# Nanobody variants against the metal/formaldehyde-sensitive transcriptional repressor

Target, the metal/formaldehyde-sensitive transcriptional repressor: MAHLTQDKDALLKRVRRIGGQVQALERALEGETDCAKTLHLAAAIRGAVHGLMDELIEAHAREHVARPGLTDAERSQGLEEVLEAIRRYAK

Starting nanobody, numbered sequentially along the chain: EVQLVESGGRLVRTGGSLRLSCAASGFTINDAMMGWFRQAPGKEREVVAAITVKEDHTWHADFVKGRFTISRDNAKNTVYLQMNSLKPEDTAVYYCAALVLIASGGSSRYWGQGTQVTVSS

Here is the predicted structure of the unmutated complex.
């Protein structure tokens, strides 16, 4: 339980940081836009979302695949969910 | 340094069999979830099979159940994909992947370079 609370806090901090980056991009587009700056901000947002996805995949794998005491059905469902996330993110 | 090296991809006839290998270095597969993915030209990558080595639990996609089997050899730090009753639609580049969970927290994801499997009529 405490580990889930700490994981949630770390994930929320990442999400809030991404939100700030999106707001920075919005402001850049509303102003006189430097195309290079806009592309840099978009690339940074993409990188930050990739990092969030990695953390979400790890958290899911630890809780739903690797946790001791899971039934075979629970483990199979968790593994399928991790694999689907990896498939979508694999690029 | 972590590496995954696939091997065994070949041209085979419909109905044939092939075994792919994925040799891992830089980590023990016992600490990982290992998987096989495939991608045909112009198609999305799709998951084929996976194993959680420590728990000795396997999963296979429905489209390969009964035909493909994932397995491992801990002594060789290697996972395998035994492919039987091959069909032309199995033609793809096959990738080995690992999700390694770090005991102190964190994880790392690794991909091999892929091995081509071609199934002819």
């Amino acid at each position: 339980m405490a580990h889930l609370t700490q994981d949630k806090d770390a994930l929320l901090k990442r999400v809030r940081r991404i939100g700030g980056q999106v707001q920075a991009l919005e402001r850049a587009l509303e102003g006189e836009t430097d195309c290079a700056k806009t592309l840099h901000l978009a690339a940074a947002i993409r990188g930050a979302v990739h990092g969030l996805m990695d953390e979400l995949i790890e958290a899911h794998a630890r809780e739903h695949v690797a946790r001791p005491g899971l039934t075979d059905a629970e483990r199979s469902q968790g593994l399928e969910e991790v694999l689907e996330a990896i498939r979508r993110y694999a690029k | 340094e972590v590496q995954l090296v696939e091997s065994g991809g070949r041209l085979v006839r419909t109905g044939g069999s092939l075994r792919l290998s994925c040799a891992a270095s830089g980590f023990t597969i016992n600490d990982a979830m290992m998987g096989w993915f495939r991608q045909a030209p112009g198609k999305e990558r799709e998951v084929v099979a996976a194993i959680t080595v420590k728990e000795d639990h396997t999963w296979h996609a429905d489209f390969v159940k009964g035909r493909f089997t994932i397995s491992r050899d801990n002594a060789k730090n290697t996972v395998y994909l035994q492919m039987n009753s091959l069909k032309p639609e199995d033609t793809a580049v096959y990738y080995c992947a690992a999700l390694v969970l770090i005991a102190s927290g964190g994880s790392s994801r690794y991909w091999g370079q892929g091995t081509q499997v071609t199934v002819s009529s």

All structures and binding changes here are computed predictions, not experimental observations.

## I102->H/R109->Y

Problem: In the binder's CDR3, I102 grazes target R62, while R109 forms a salt bridge with target D54 and touches I86. What do histidine and tyrosine do here?

Solution: The mutant ranks better and becomes the template for further replacements. H102 makes a backbone hydrogen bond with target R62, and Y109 hydrogen-bonds to D54 and meets A90. These contacts may outweigh the lost salt bridge, though neither replacement is tested alone.

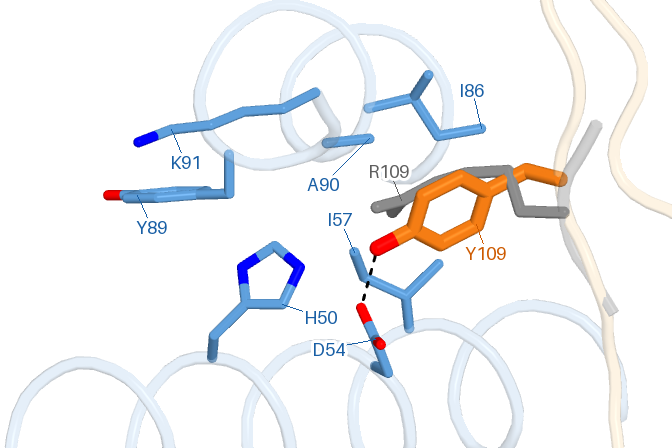
R109->Y near target D54, I86 and A90, with the old side chain gray, the new one orange and target residues blue. Only one of the repeated predictions is pictured each time, with dashes for its possible hydrogen bonds; the text follows the consensus of the predictions, so the two can differ.

## L99->P/Y109->W

Problem: Binder L99 rests against target I86, and Y109 against D54 and A90. How do proline and tryptophan fare?

Solution: They rank far worse, with no reliable placement on the target. Proline may distort the base of CDR3, or tryptophan may be too bulky.

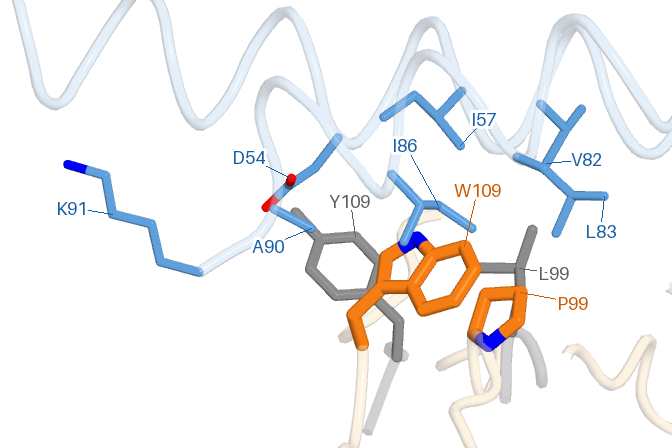
L99->P/Y109->W laid onto the template's pose, near target D54, I86 and A90.

## W59->Y/S107->T

Problem: W59 in CDR2 lies against target S76, E80 and L83, and S107 in CDR3 meets target E58. Are these conservative replacements tolerated?

Solution: Predicted binding is greatly reduced, and no convincing complex forms. Tyrosine may cover too little of the helix, or threonine may crowd the loop.

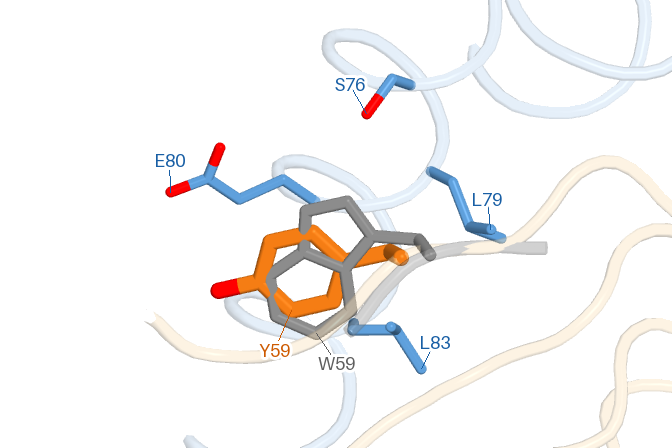
W59->Y near target S76, L79, E80 and L83.

## M33->I

Problem: M33 in CDR1 touches target A61 and V65. What follows from a branched side chain?

Solution: The modelled interface improves, and this mutant becomes the template. I33 keeps target V65 and trades A61 for L79, although binder W59 loses target L83. The more rigid isoleucine probably fits this hydrophobic patch better.

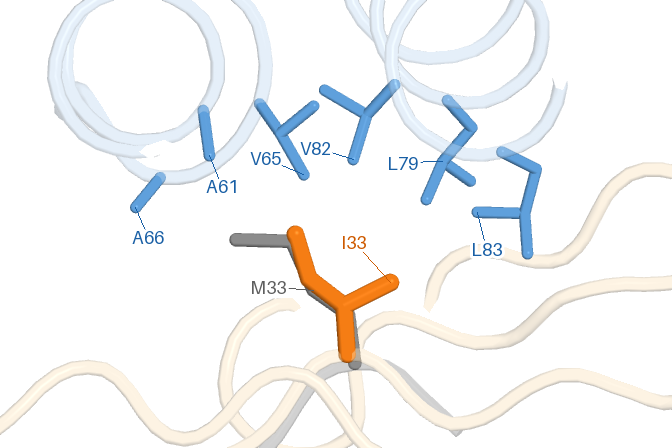
M33->I among target A61, V65 and L79.

## G106->H

Problem: G106 in CDR3 makes backbone hydrogen bonds with target E58 and R62. Does histidine add anything?

Solution: It ranks worse. H106 has no lasting target contact, suggesting that those bonds depend on glycine's small size or flexibility.

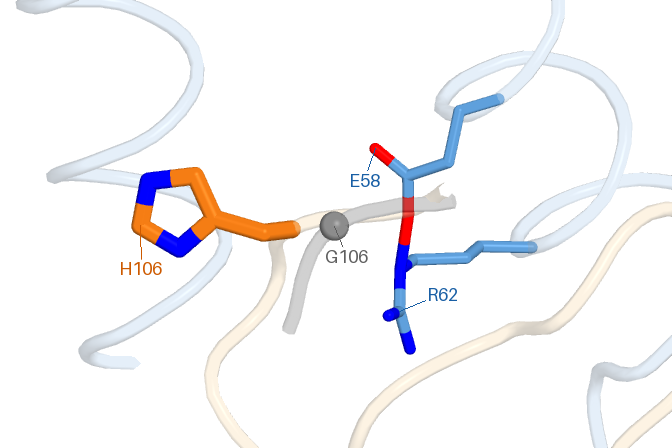
G106->H beside target E58 and R62.

## G105->E/S107->F

Problem: In CDR3, G105 only brushes target E58 and R62, and S107 touches E58. How do larger residues compare?

Solution: The mutant comes out behind in the prediction. F107 adds target D54, but E105 stays peripheral and binder F37 loses target I86. A phenyl ring may be a poor partner for this acidic patch.

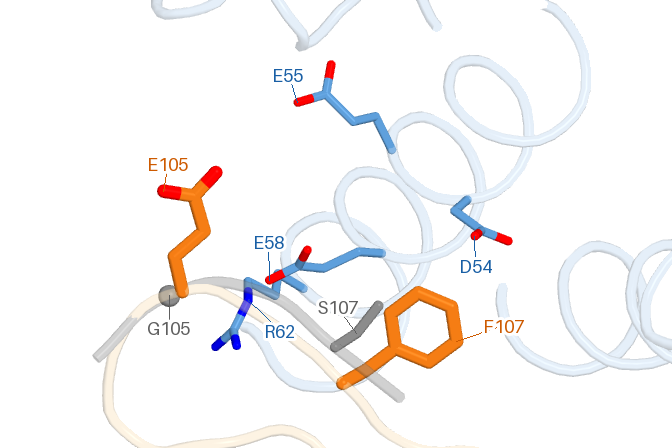
G105->E/S107->F near target D54, E58 and R62.

## G106->Y

Problem: Binder G106 bonds through its backbone to target E58 and R62. What does tyrosine do there?

Solution: It is predicted to destabilize the complex. Y106 finds no steady partner, and binder L101 loses target A61 and R62, which suggests a displaced loop.

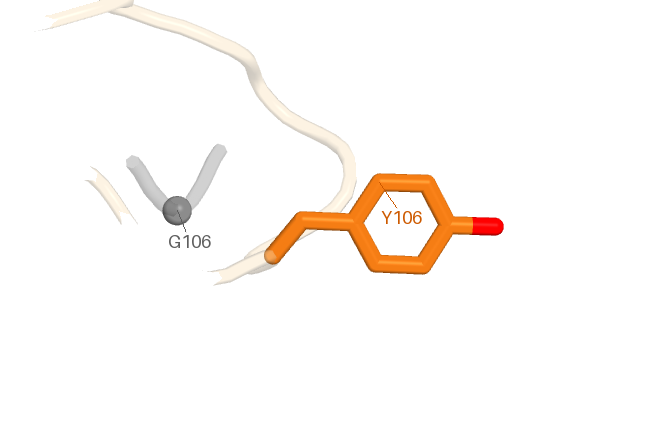
G106->Y with the old binder laid onto the new pose and no target residue close enough to draw.

## E55->Q

Problem: Binder E55 in CDR2 sits against target A66 and R75. Does removing its charge matter?

Solution: Predicted binding is essentially unchanged, and the template keeps glutamate. Q55 touches the same residues, so the charge seems to contribute little.

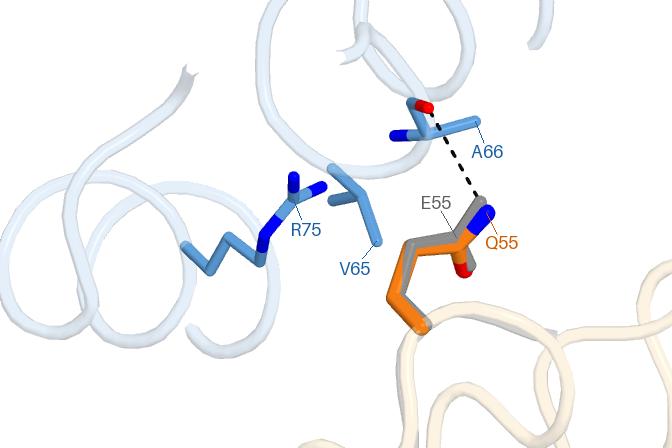
E55->Q near target V65, A66 and R75.

## H57->F/G106->K

Problem: H57 in CDR2 hydrogen-bonds to target D72 and S76 and touches R75, while binder G106 bonds to target E58 and R62. How do phenylalanine and lysine rank?

Solution: They rank worse. F57 adds target L79 but cannot make histidine's hydrogen bonds, and K106 merely skims E58. Losing polar contacts at either site could be responsible.

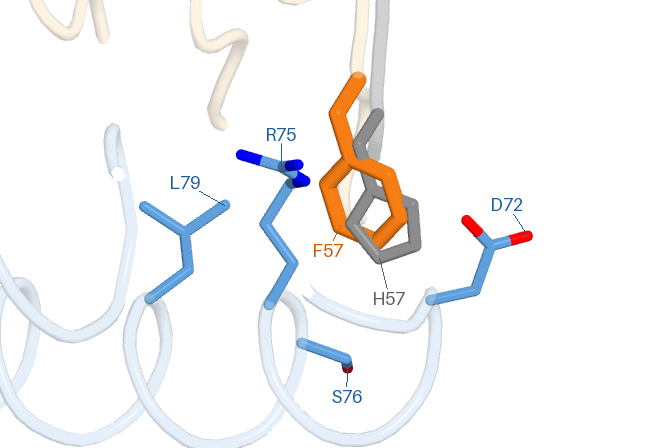
H57->F near target D72, R75, S76 and L79.

## L101->I

Problem: L101 in CDR3 leans on target A61 and R62. Is its isomer equivalent?

Solution: The modelled interface deteriorates. I101 retains R62 but loses A61, perhaps because branching nearer the backbone fits this surface less well.

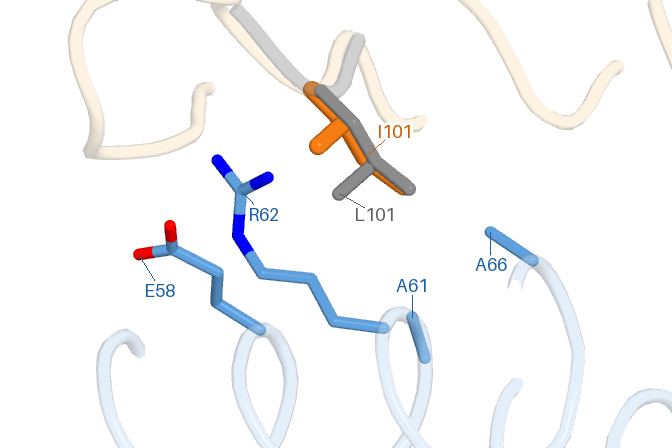
L101->I near target A61 and R62.

## G105->Q/Y109->F

Problem: In the current template, G105 grazes target E58 and R62, and Y109 now only brushes target D54 and A90. What do glutamine and phenylalanine bring?

Solution: Predicted binding is reduced. F109 contacts target D54, I57 and I86, but Q105 has no steady partner and binder L101 loses target A61. Replacing the glycine may cost more than the ring gains.

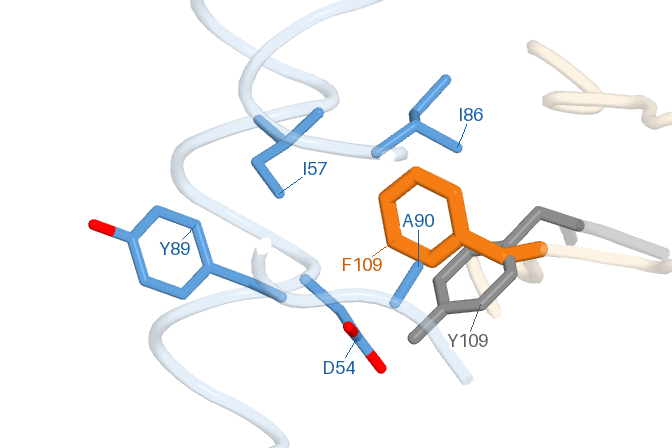
Y109->F near target D54, I57 and I86.

## T52->V/H57->R

Problem: In CDR2, T52 touches target V65 and L79, and H57 engages target D72, R75 and S76. What happens with valine and arginine?

Solution: The mutant falls far behind in the prediction and has no dependable binding mode. Arginine may be repelled by target R75, or the threonine hydroxyl may help shape the loop.

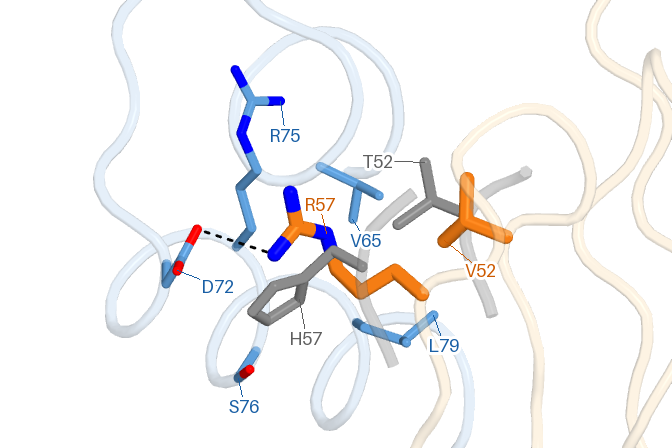
T52->V/H57->R near target V65, D72, R75 and L79.

## G35->D/G106->L

Problem: G35 in CDR1 lies just within reach of target L83, and binder G106 bonds to target E58 and R62. Is there room for aspartate and leucine?

Solution: The pair ranks far worse and cannot be placed with confidence. A charge near hydrophobic L83 plausibly compounds the loss of G106.

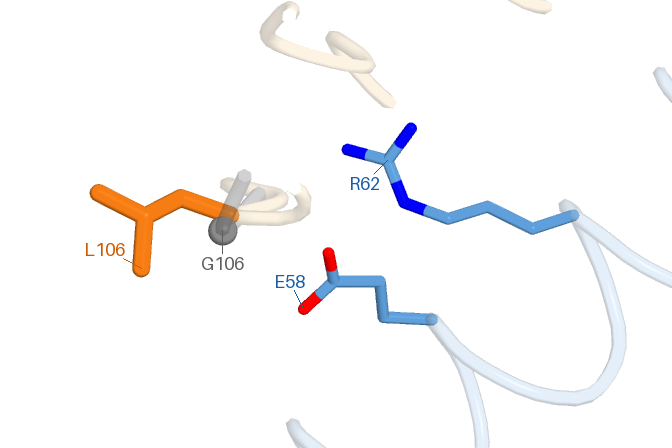
G106->L laid onto the template's pose, beside target E58 and R62.

## L101->S/H102->Q

Problem: Binder L101 covers target A61 and R62, and H102 makes a backbone hydrogen bond with R62. How do serine and glutamine compare?

Solution: Predicted binding is sharply reduced, leaving the geometry uncertain. Losing leucine's nonpolar bulk is a likely cause, although glutamine may contribute.

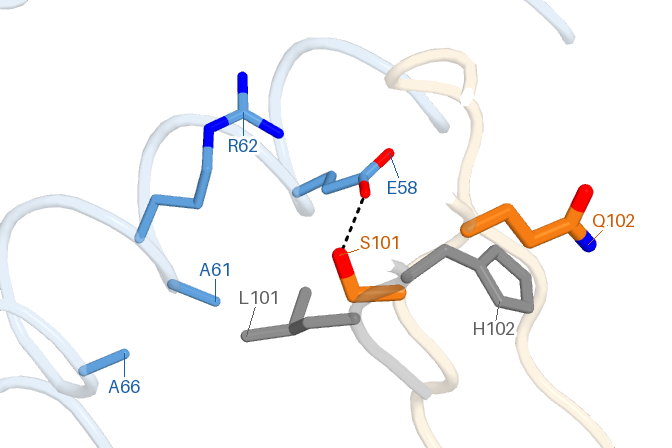
L101->S/H102->Q near target E58, A61 and R62.

## H57->F/G106->R

Problem: Binder H57 hydrogen-bonds to target D72 and S76, and G106 to target E58 and R62. What if phenylalanine is paired with arginine?

Solution: This combination ranks worse. F57 lies along the helix without hydrogen bonds, and R106 hardly reaches target E58. No salt bridge appears to compensate for the lost bonds.

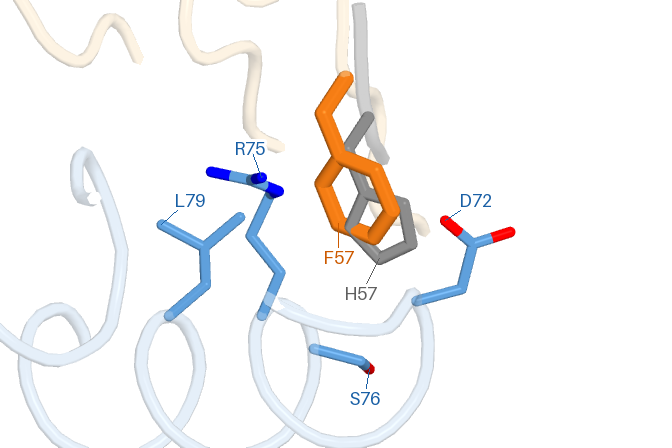
H57->F beside target D72, R75, S76 and L79.

## Y109->P

Problem: Binder Y109 lightly touches target D54 and A90. How does proline fare?

Solution: It is predicted to destabilize the complex severely. P109 meets target I86 and Y89, but binder G106 loses its bond to target R62. Proline's constrained backbone may bend CDR3 unfavorably.

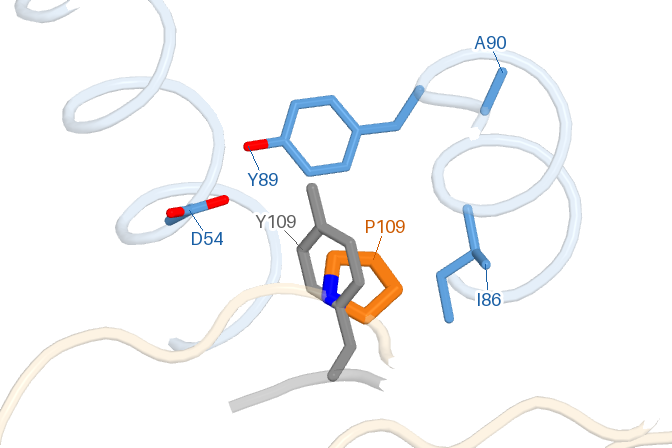
Y109->P near target I86, Y89 and A90.

## T58->L/Y109->L

Problem: T58 in CDR2 skims target S76 and L79, as binder Y109 does target D54 and A90. What does leucine do at both positions?

Solution: The mutant comes out ahead in the prediction and becomes the template. L109 nestles against target I86 and A90, while L58 makes no lasting contact. Binder A50 and W59 gain target L79 and L83, respectively. Hydrophobic packing at 109 is a plausible reason, but L58 could help indirectly.

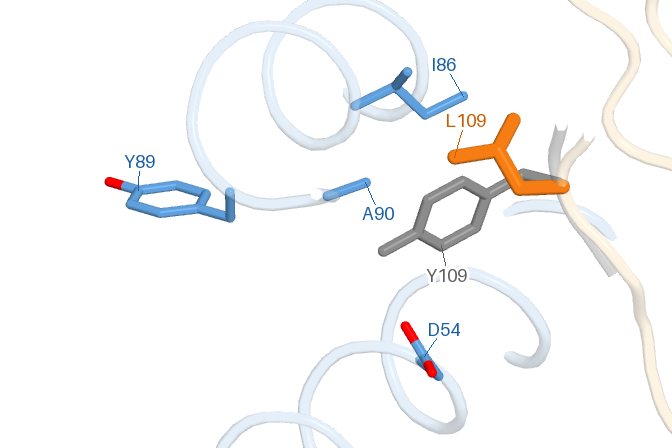
Y109->L near target D54, I86 and A90.

## G106->R

Problem: In the new template, G106 still bonds to target E58 and R62. What does arginine do alone?

Solution: The modelled interface deteriorates. R106 holds no steady contact, and binder L101 loses target A61 and R62. Again, a side chain here seems to disturb the loop.

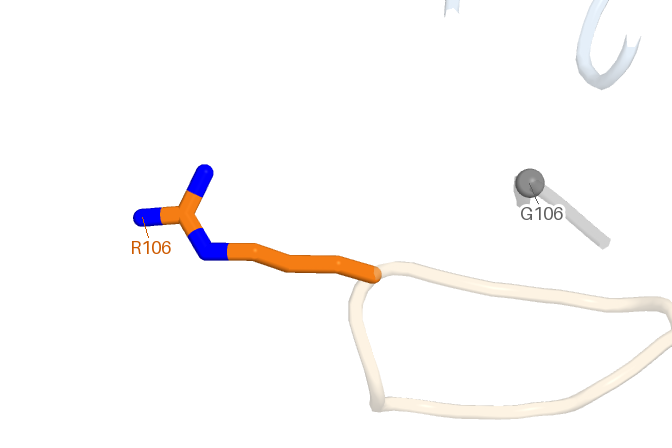
G106->R with the old binder laid onto the new pose and no target residue near enough to show.

## I33->A

Problem: Binder I33 sits against target V65 and L79. Does a methyl group suffice?

Solution: Alanine ranks far worse, and no trustworthy complex emerges. It probably leaves a gap over the hydrophobic patch.

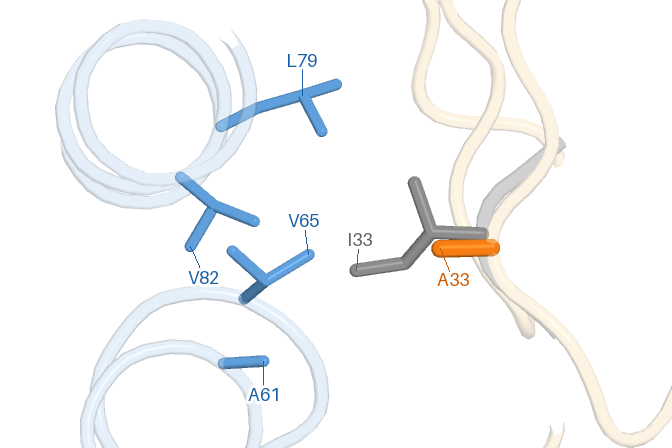
I33->A laid onto the template's pose, near target V65 and L79.

## The resulting design

The best design carries M33->I/T58->L/I102->H/R109->L. It ranks far better than the start, with moderate confidence in its predicted interface.

Its sequence: EVQLVESGGRLVRTGGSLRLSCAASGFTINDAIMGWFRQAPGKEREVVAAITVKEDHLWHADFVKGRFTISRDNAKNTVYLQMNSLKPEDTAVYYCAALVLHASGGSSLYWGQGTQVTVSS

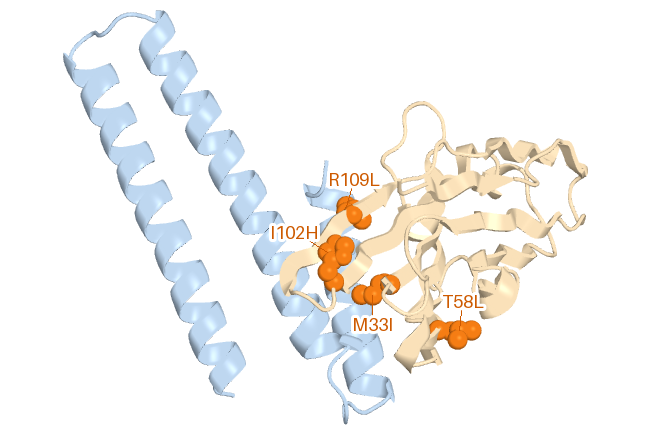
The final complex, with the target pale blue, the binder pale orange and side chains that differ from the start as orange spheres.

## What this target wants from a binder

The predictions favor well-fitted nonpolar side chains over the target's helices. On the binder, that means isoleucine at 33 against target V65 and L79, leucine at 101 against A61 and R62, and probably leucine at 109 against I86 and A90. Binder W59 and framework residues F37, V47 and W111 extend this cover around target L83 and I86.

Polar contacts border the patch. Binder H57 hydrogen-bonds to target S76, binder E44 pairs with target R87, and binder H102 and G106 hold target R62 through backbone bonds, with G106 also reaching E58. Binder position 55 accepts glutamate or glutamine.

The predictions argue against replacing binder G106, shrinking I33 to alanine, swapping L101 for isoleucine or putting proline at 109. Replacements at binder G35, T52, H57, W59, L99, G105 and S107 also rank worse, but they are tried only in pairs, so their individual costs remain uncertain.